User: What is the target, and where does this nanobody sit on it?
Target sequence: MTDISAIETIRLLAHAVKKRLALQLEVEALGLVPMQVRLMKIIHRRSPCTALDIASFMQRDKAQITRLISGLLEQGLIEKHPNPKDKRSHFLLLTPEGDRIQESLSKLIGQAEQSMLEGIAKKDMQSFFTVTQKMLKNLEKDQ
Starting nanobody: QVQLVESGGGLVQPGRSLRLSCAASGYTISGKVMAWYRQAPGKQRELVASISGVGRARYADSVKGRFTISRDNGKNTVYLQMNSLKPEDTAVYYCNVALGPYWGQGTQVTVSS

A model of the two together, with the target as the first chain:
């Protein structure tokens, strides 16, 4: 029997999740990439927030986040609002269409997750979250 | 209450053109991402074209250069101009808001010599 490494297991699972989501025709209608879907969820959950806040939350460089935000702006899914505390930055909010799209995508992602977790005991899921959180902390020690 | 009515389909010879219309009622299409889909017999429904609330269009590779999606927010209507039609474009065509649950009956397009 071949041992399975933690890194390869993570890669296999991430690929399977991405493949399931990519087969959904509704996402293709928007021309969004997975990172933009994550951005919309963050804006929904943490509004009001700035591009710098998002870059911090995602641990990504601001230039990358700004480029992804530009794509969402061009599609009318998010909008900028003045930041009264700092006129050089803007708050980002979902437009009404952005809200609708984010809610629909969240439902689709939830259905895929429900399918993936079918037959897995709550105890096993608690262990999964605990173990993966420890893995994340171990990786952060070397920063 | 929400209705999407597709029209403009028909039987045409290869190389001809058709213009499909999608009239919405019960809600406003302004600002929404709208799309055309098609389904041939025995095939899965596929995306044909989409248009964002700000007017940015996207197309499936199979129709790029031949089809044009447009919108008229004042008439609450989305259009699909289909030029240089081929037999493989034969399908029932549907419109919808992206990720929307509301489906009309569609309009049949048949391209046959």
């Amino acid at each position: 029997m071949t041992d399975i490494s933690a890194i390869e297991t993570i890669r296999l699972l991430a690929h399977a999740v991405k493949k399931r989501l990519a087969l959904q025709l509704e996402v293709e209608a928007l021309g969004l990439v997975p990172m933009q879907v994550r951005l919309m969820k963050i804006i929904h959950r943490r509004s009001p927030c700035t591009a710098l806040d998002i870059a911090s939350f995602m641990q990504r460089d601001k230039a990358q986040i700004t480029r992804l935000i530009s794509g969402l702006l061009e599609q009318g899914l998010i909008e900028k609002h003045p930041n009264p505390k700092d006129k050089r930055s803007h708050f980002l909010l979902l437009t009404p269409e952005g809200d609708r799209i984010q809610e629909s995508l969240s439902k689709l992602i939830g259905q895929a997750e429900q399918s993936m977790l079918e037959g897995i005991a709550k105890k096993d899921m608690q262990s999964f979250f605990t173990v993966t959180q420890k893995m994340l902390k171990n990786l952060e020690k070397d920063q | 209450q929400v209705q999407l009515v597709e029209s403009g389909g028909g039987l045409v010879q290869p190389g001809r053109s058709l213009r499909l219309s999608c009239a919405a009622s019960g809600y406003t299409i302004s600002g929404k991402v709208m799309a055309w889909y098609r389904q041939a017999p025995g095939k899965q429904r596929e995306l044909v074209a989409s248009i964002s609330g700000v007017g940015r269009a996207r197309y499936a590779d199979s129709v790029k250069g031949r089809f044009t999606i447009s919108r008229d927010n004042g008439k609450n209507t989305v259009y699909l101009q289909m030029n240089s039609l081929k037999p493989e474009d034969t399908a029932v065509y549907y419109c919808n808001v992206a990720l929307g649950p509301y489906w009309g009956q569609g309009t049949q397009v048949t391209v046959s010599s």

Expert: It is a MarR-family transcriptional regulator from Gammaproteobacteria. The mostly helical site spans target residues Leu25 to Gly31, Glu74 to Leu77, and Glu97 to Leu108. Both chains are numbered sequentially, without an antibody scheme. Every structure and binding change here is computed, not measured.

User: Is binding preserved in the V54T variant?

Expert: Preserved and improved, by prediction. In CDR2, Val54 rests against the target's Gln75. The similarly sized threonine instead touches Glu74 and hydrogen-bonds to its backbone. Elsewhere, binder Tyr37 and Leu99 gain hydrogen bonds to target Glu26, so the benefit may not be purely local. This becomes the working design.

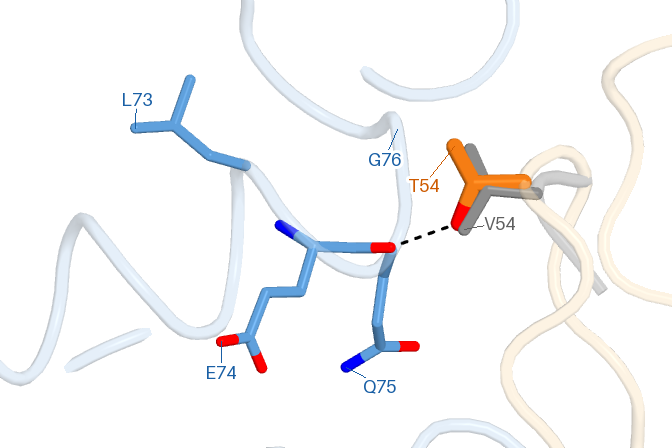
V54T beside target Glu74 and Gln75, with the old side chain gray, the new one orange and target residues blue. Dashes in these pictures mark polar contacts in a single prediction; the text counts only contacts that most of the models share.

User: Suppose P101E were introduced. What would happen?

Expert: Probably little change. Pro101 in CDR3 has no steady contact, while glutamate forms a salt bridge with target Lys107. Water may compete too well for such a pair to add much. Proline stays.

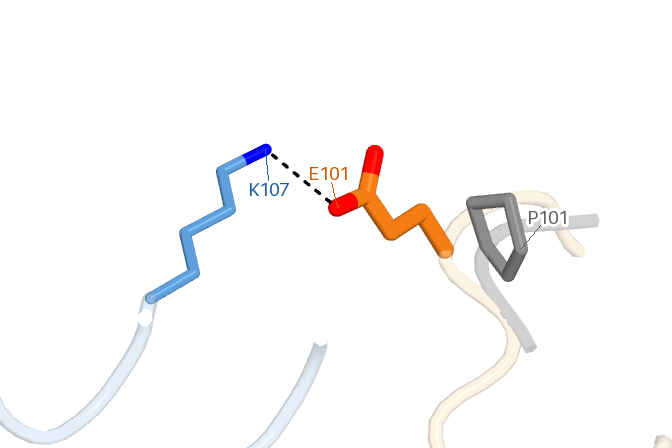
P101E with target Lys107.

User: Is R56F bad news for binding?

Expert: No, the predicted effect is neutral. CDR2's Arg56 both leans on target Glu74 and pairs with its charge. Phenylalanine keeps only the packing, suggesting the salt bridge is dispensable. The working design is unchanged.

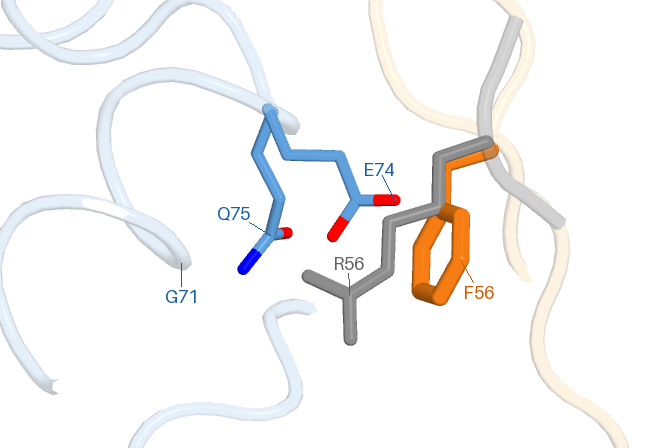
R56F near target Glu74 and Gln75.

User: Would switching to T28D+V33A+A98L improve things?

Expert: No, it is a predicted setback and is dropped. In CDR1, position 28 makes no steady contact either way, and Ala33 loses valine's packing against target Leu30. CDR3's Leu98 reaches target Glu26 and Ala29 as well as Leu30, but framework Tyr37 and Leu47 lose contact with target Leu25 and Glu28. No single mutation can be blamed.

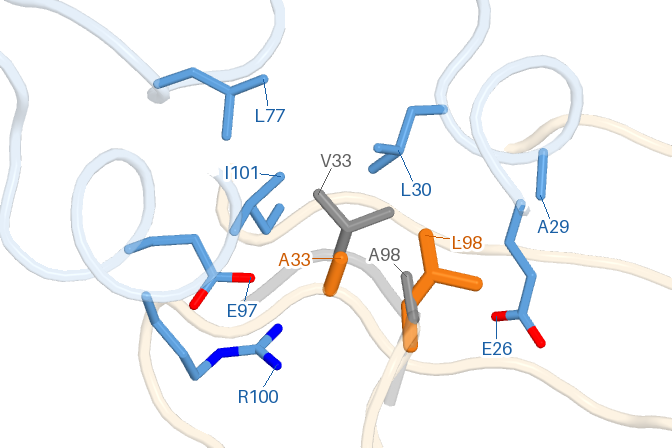
A98L and V33A around target Glu26, Ala29 and Leu30.

User: Does binding hold up with R58L?

Expert: No, it is predicted to fall. CDR2's Arg58 lies against target Gly31, whereas leucine only grazes that stretch, and the binder's hydrogen bonds to target Glu26 disappear. A long, positive side chain may suit this acidic neighborhood better. Arginine stays.

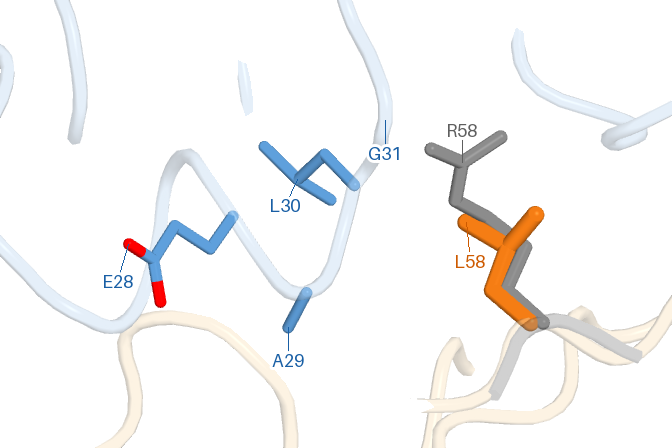
R58L beside target Glu28 through Gly31.

User: What would L99F do?

Expert: Binding would likely improve. CDR3's Leu99 sits against target Glu26, Ile101, Ser104 and Leu105. Phenylalanine keeps those neighbors and adds Leu30, though the backbone hydrogen bond to Glu26 goes. The larger ring plausibly fills this largely hydrophobic patch better. L99F joins the working design.

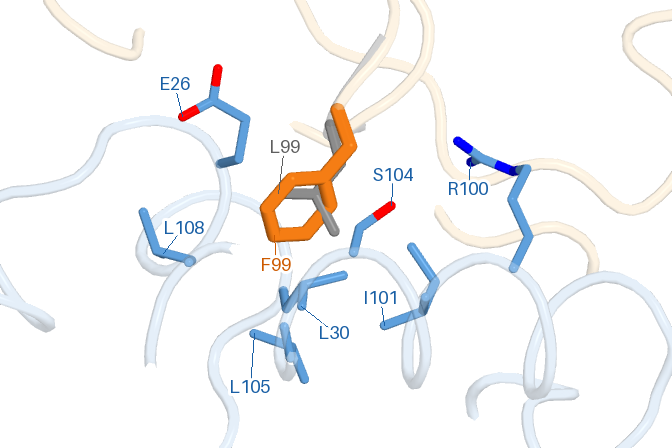
L99F among target Glu26, Leu30, Ile101, Ser104 and Leu105.

User: Does K32A+R56S+A98G hurt?

Expert: Yes, predicted binding suffers badly, and the variant is discarded. Originally, CDR1's Lys32 touches target Glu97, Arg56 pairs with target Glu74, and Ala98's backbone bonds to target Arg100. Trimming them together may remove too much support, but the variant has no reliable modelled placement, so the cause is uncertain.

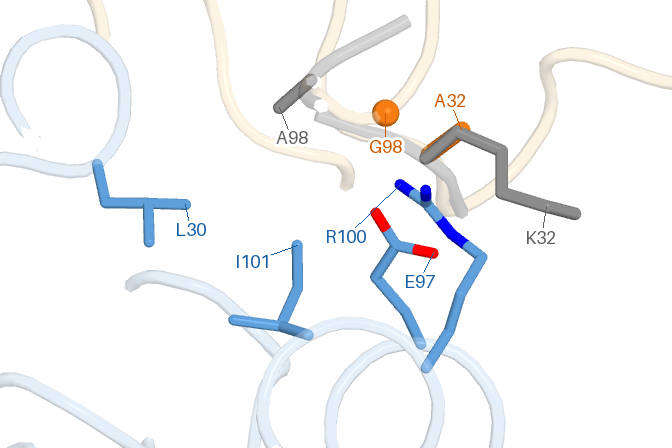
A98G and K32A near target Glu97 and Arg100, with the variant laid onto the earlier design's pose.

User: Would Y27F+S50G+R58K be a step up?

Expert: No, a predicted step down, so it is set aside. Lys58 still touches target Gly31, while CDR1's Phe27 loses tyrosine's faint contact with target Arg100. In CDR2, glycine gives up Ser50's packing and hydrogen bond with target Ala29. That loss is a plausible cause, though it isn't isolated.

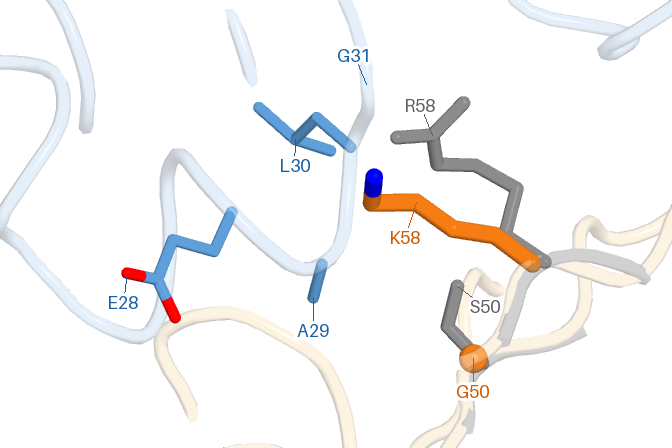
R58K and S50G beside target Glu28, Ala29 and Gly31.

User: Is binding preserved with G31A+S52A+A98L?

Expert: Yes, essentially, in the prediction. Binder Ala31 skims target Glu97 as glycine does, and Ala52 keeps serine's contact with target Gln75. Leu98 spreads across target Glu26, Ala29, Leu30 and Ile101, but binder Val33 and Phe99 lose touch with Leu30, perhaps cancelling any gain. Nothing is carried forward.

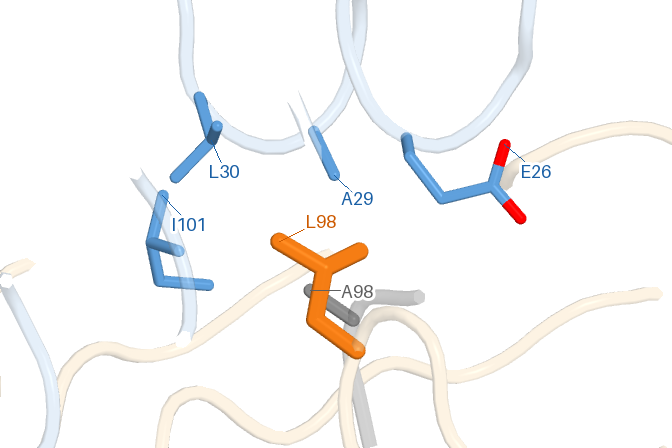
A98L among target Glu26, Ala29, Leu30 and Ile101.

User: Suppose V33Y+R56K+A98V went in. What then?

Expert: Binding would likely strengthen. Tyr33 keeps valine's contacts with target Leu30 and Glu97, while also reaching Leu77 and hydrogen-bonding to Gln75. Lys56 retains the salt bridge to target Glu74. Val98 adds packing against target Glu26, Ala29 and Leu30, and Phe99 trades Leu30 for Leu108. Fuller hydrophobic coverage may explain the gain, but credit belongs to the set, which enters the working design.

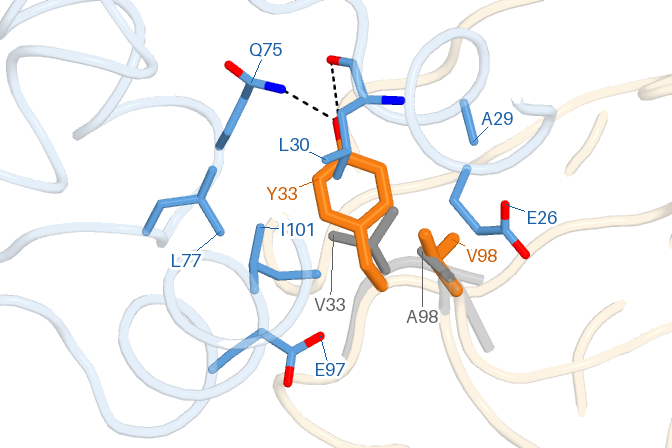
V33Y and A98V with target Ala29, Leu30, Gln75 and Leu77.

User: Is F99Q bad news?

Expert: Yes, predicted binding drops sharply. Glutamine hydrogen-bonds to target Ser104 but abandons the ring's contacts with Ile101, Leu105 and Leu108. A polar bond apparently cannot replace that hydrophobic burial. Phenylalanine stays.

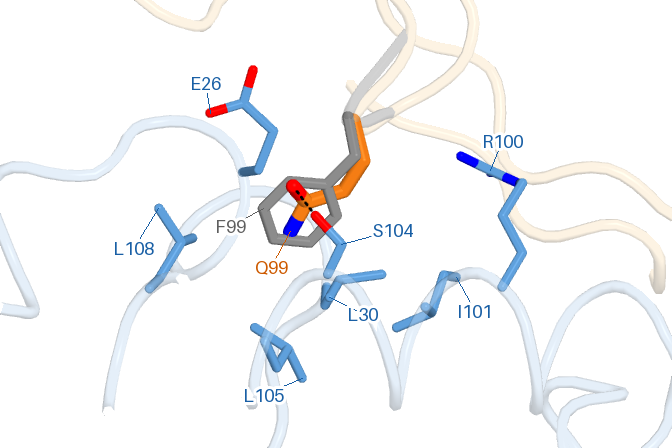
F99Q with target Ile101, Ser104, Leu105 and Leu108.

User: Would swapping to F99L help?

Expert: No, it is a predicted loss. Leucine regains the backbone hydrogen bond to target Glu26 and holds Ile101 and Leu105, but falls short of Leu108. Binder Tyr33 also slips off target Leu77. Size seems to matter alongside hydrophobicity, and Phe99 remains.

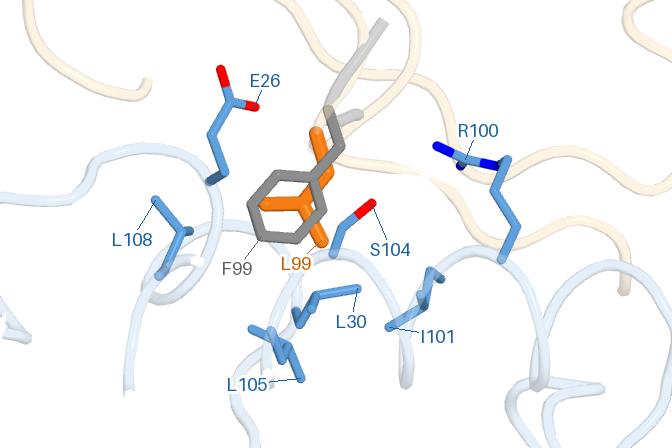
F99L with target Glu26, Ile101, Leu105 and Leu108.

User: Does binding survive G31S+S50Y+V98A?

Expert: It is predicted to fall steeply, so the variant is rejected. Binder Gly31 only brushes target Glu97, but Ser50 and Val98 both sit against target Ala29. Tyrosine might crowd that spot while alanine removes packing. With no trustworthy arrangement of the complex, this remains conjecture.

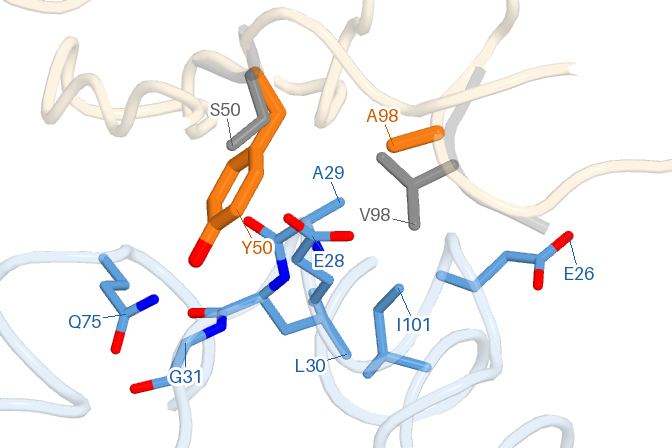
V98A and S50Y near target Ala29 and Leu30, with the variant laid onto the earlier design's pose.

User: What would happen with T54V?

Expert: Probably very little. Valine gives up the hydrogen bond to target Glu74's backbone and settles against Gln75 and Gly76. Threonine's earlier advantage therefore seems to depend on the surrounding design. Thr54 is kept.

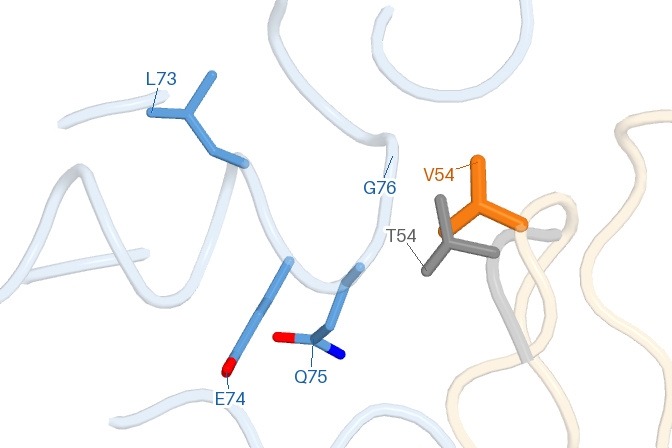
T54V beside target Glu74, Gln75 and Gly76.

User: Is G31R+K32R+K56R harmful?

Expert: No, it is computed to be neutral. Binder Arg31 hardly reaches target Glu97. Arg32, like lysine, pairs with Glu97 while lying near the target's like-charged Arg100. Arg56 exchanges the salt bridge to target Glu74 for contact with Gln75, again suggesting that bridge is optional. The working design stands.

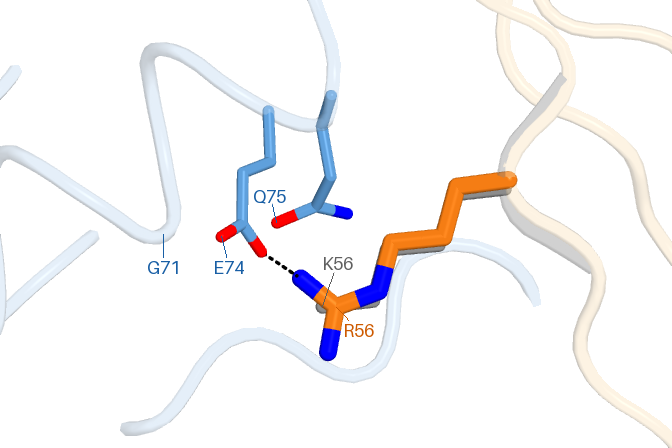
K56R near target Glu74 and Gln75.

User: Would R58K be an improvement?

Expert: No, it is a lateral change by prediction. Lysine keeps the contact with target Gly31 but lacks the hydrogen bond arginine makes here to Glu28's backbone. Length and charge may matter more than that bond. Arg58 stays.

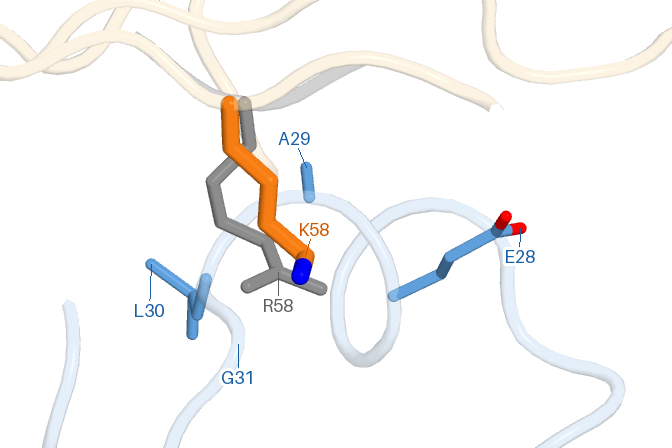
R58K beside target Glu28 and Gly31.

User: Is binding preserved with F99Y?

Expert: No, the model has it reduced. Tyrosine still meets target Glu26, Ser104 and Leu105 but loses Ile101 and Leu108, and binder Tyr33 leaves target Leu77. The added hydroxyl probably fits poorly in this greasy patch. Phe99 is retained.

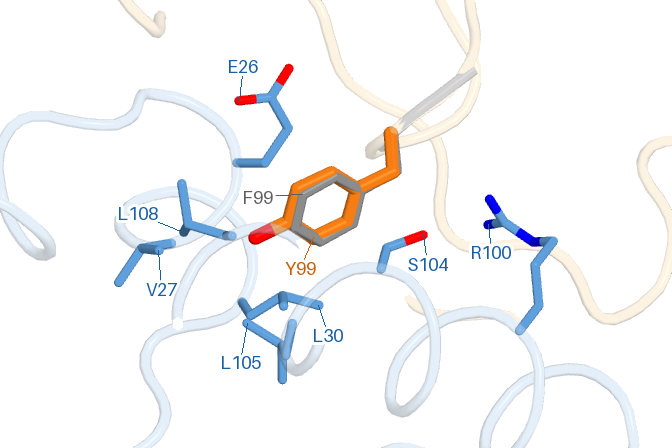
F99Y with target Glu26, Ser104, Leu105 and Leu108.

User: Which design comes out best?

Expert: The one carrying V33Y+T54's change and the rest of the adopted mutations, in full V33Y+V54T+R56K+A98V+L99F. It is predicted to bind far better than the start, with a confidently modelled interface.
Final sequence: QVQLVESGGGLVQPGRSLRLSCAASGYTISGKYMAWYRQAPGKQRELVASISGTGKARYADSVKGRFTISRDNGKNTVYLQMNSLKPEDTAVYYCNVVFGPYWGQGTQVTVSS

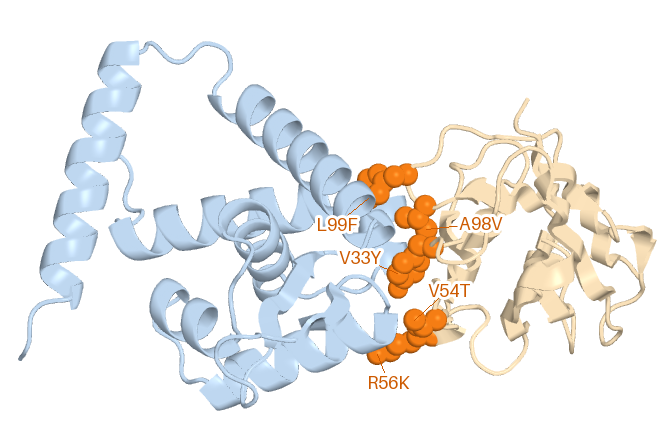
The final complex, with the target pale blue, the binder pale orange and side chains that differ from the start as orange spheres.

User: So what does this target want from a binder?

Expert: Most clearly, the predictions favor a large, nonpolar ring at binder position 99, against target Ile101, Leu105 and Leu108. Phenylalanine beats leucine, tyrosine and especially glutamine. They also favor Tyr33 and Val98 around target Leu30, though these arrive together with Lys56.

Position 58 prefers arginine or lysine to leucine. Ser50 and Lys32 look worth keeping, on the weaker evidence of combined mutations, and framework Tyr37, Arg45 and Leu47 cover target Leu25, Glu28 and Ala29. Position 54 accepts threonine or valine in the final design, and position 56 tolerates varied large side chains.

The predictions argue against polar groups at 99, trimming several contact residues at once, and relying on extra salt bridges to improve binding.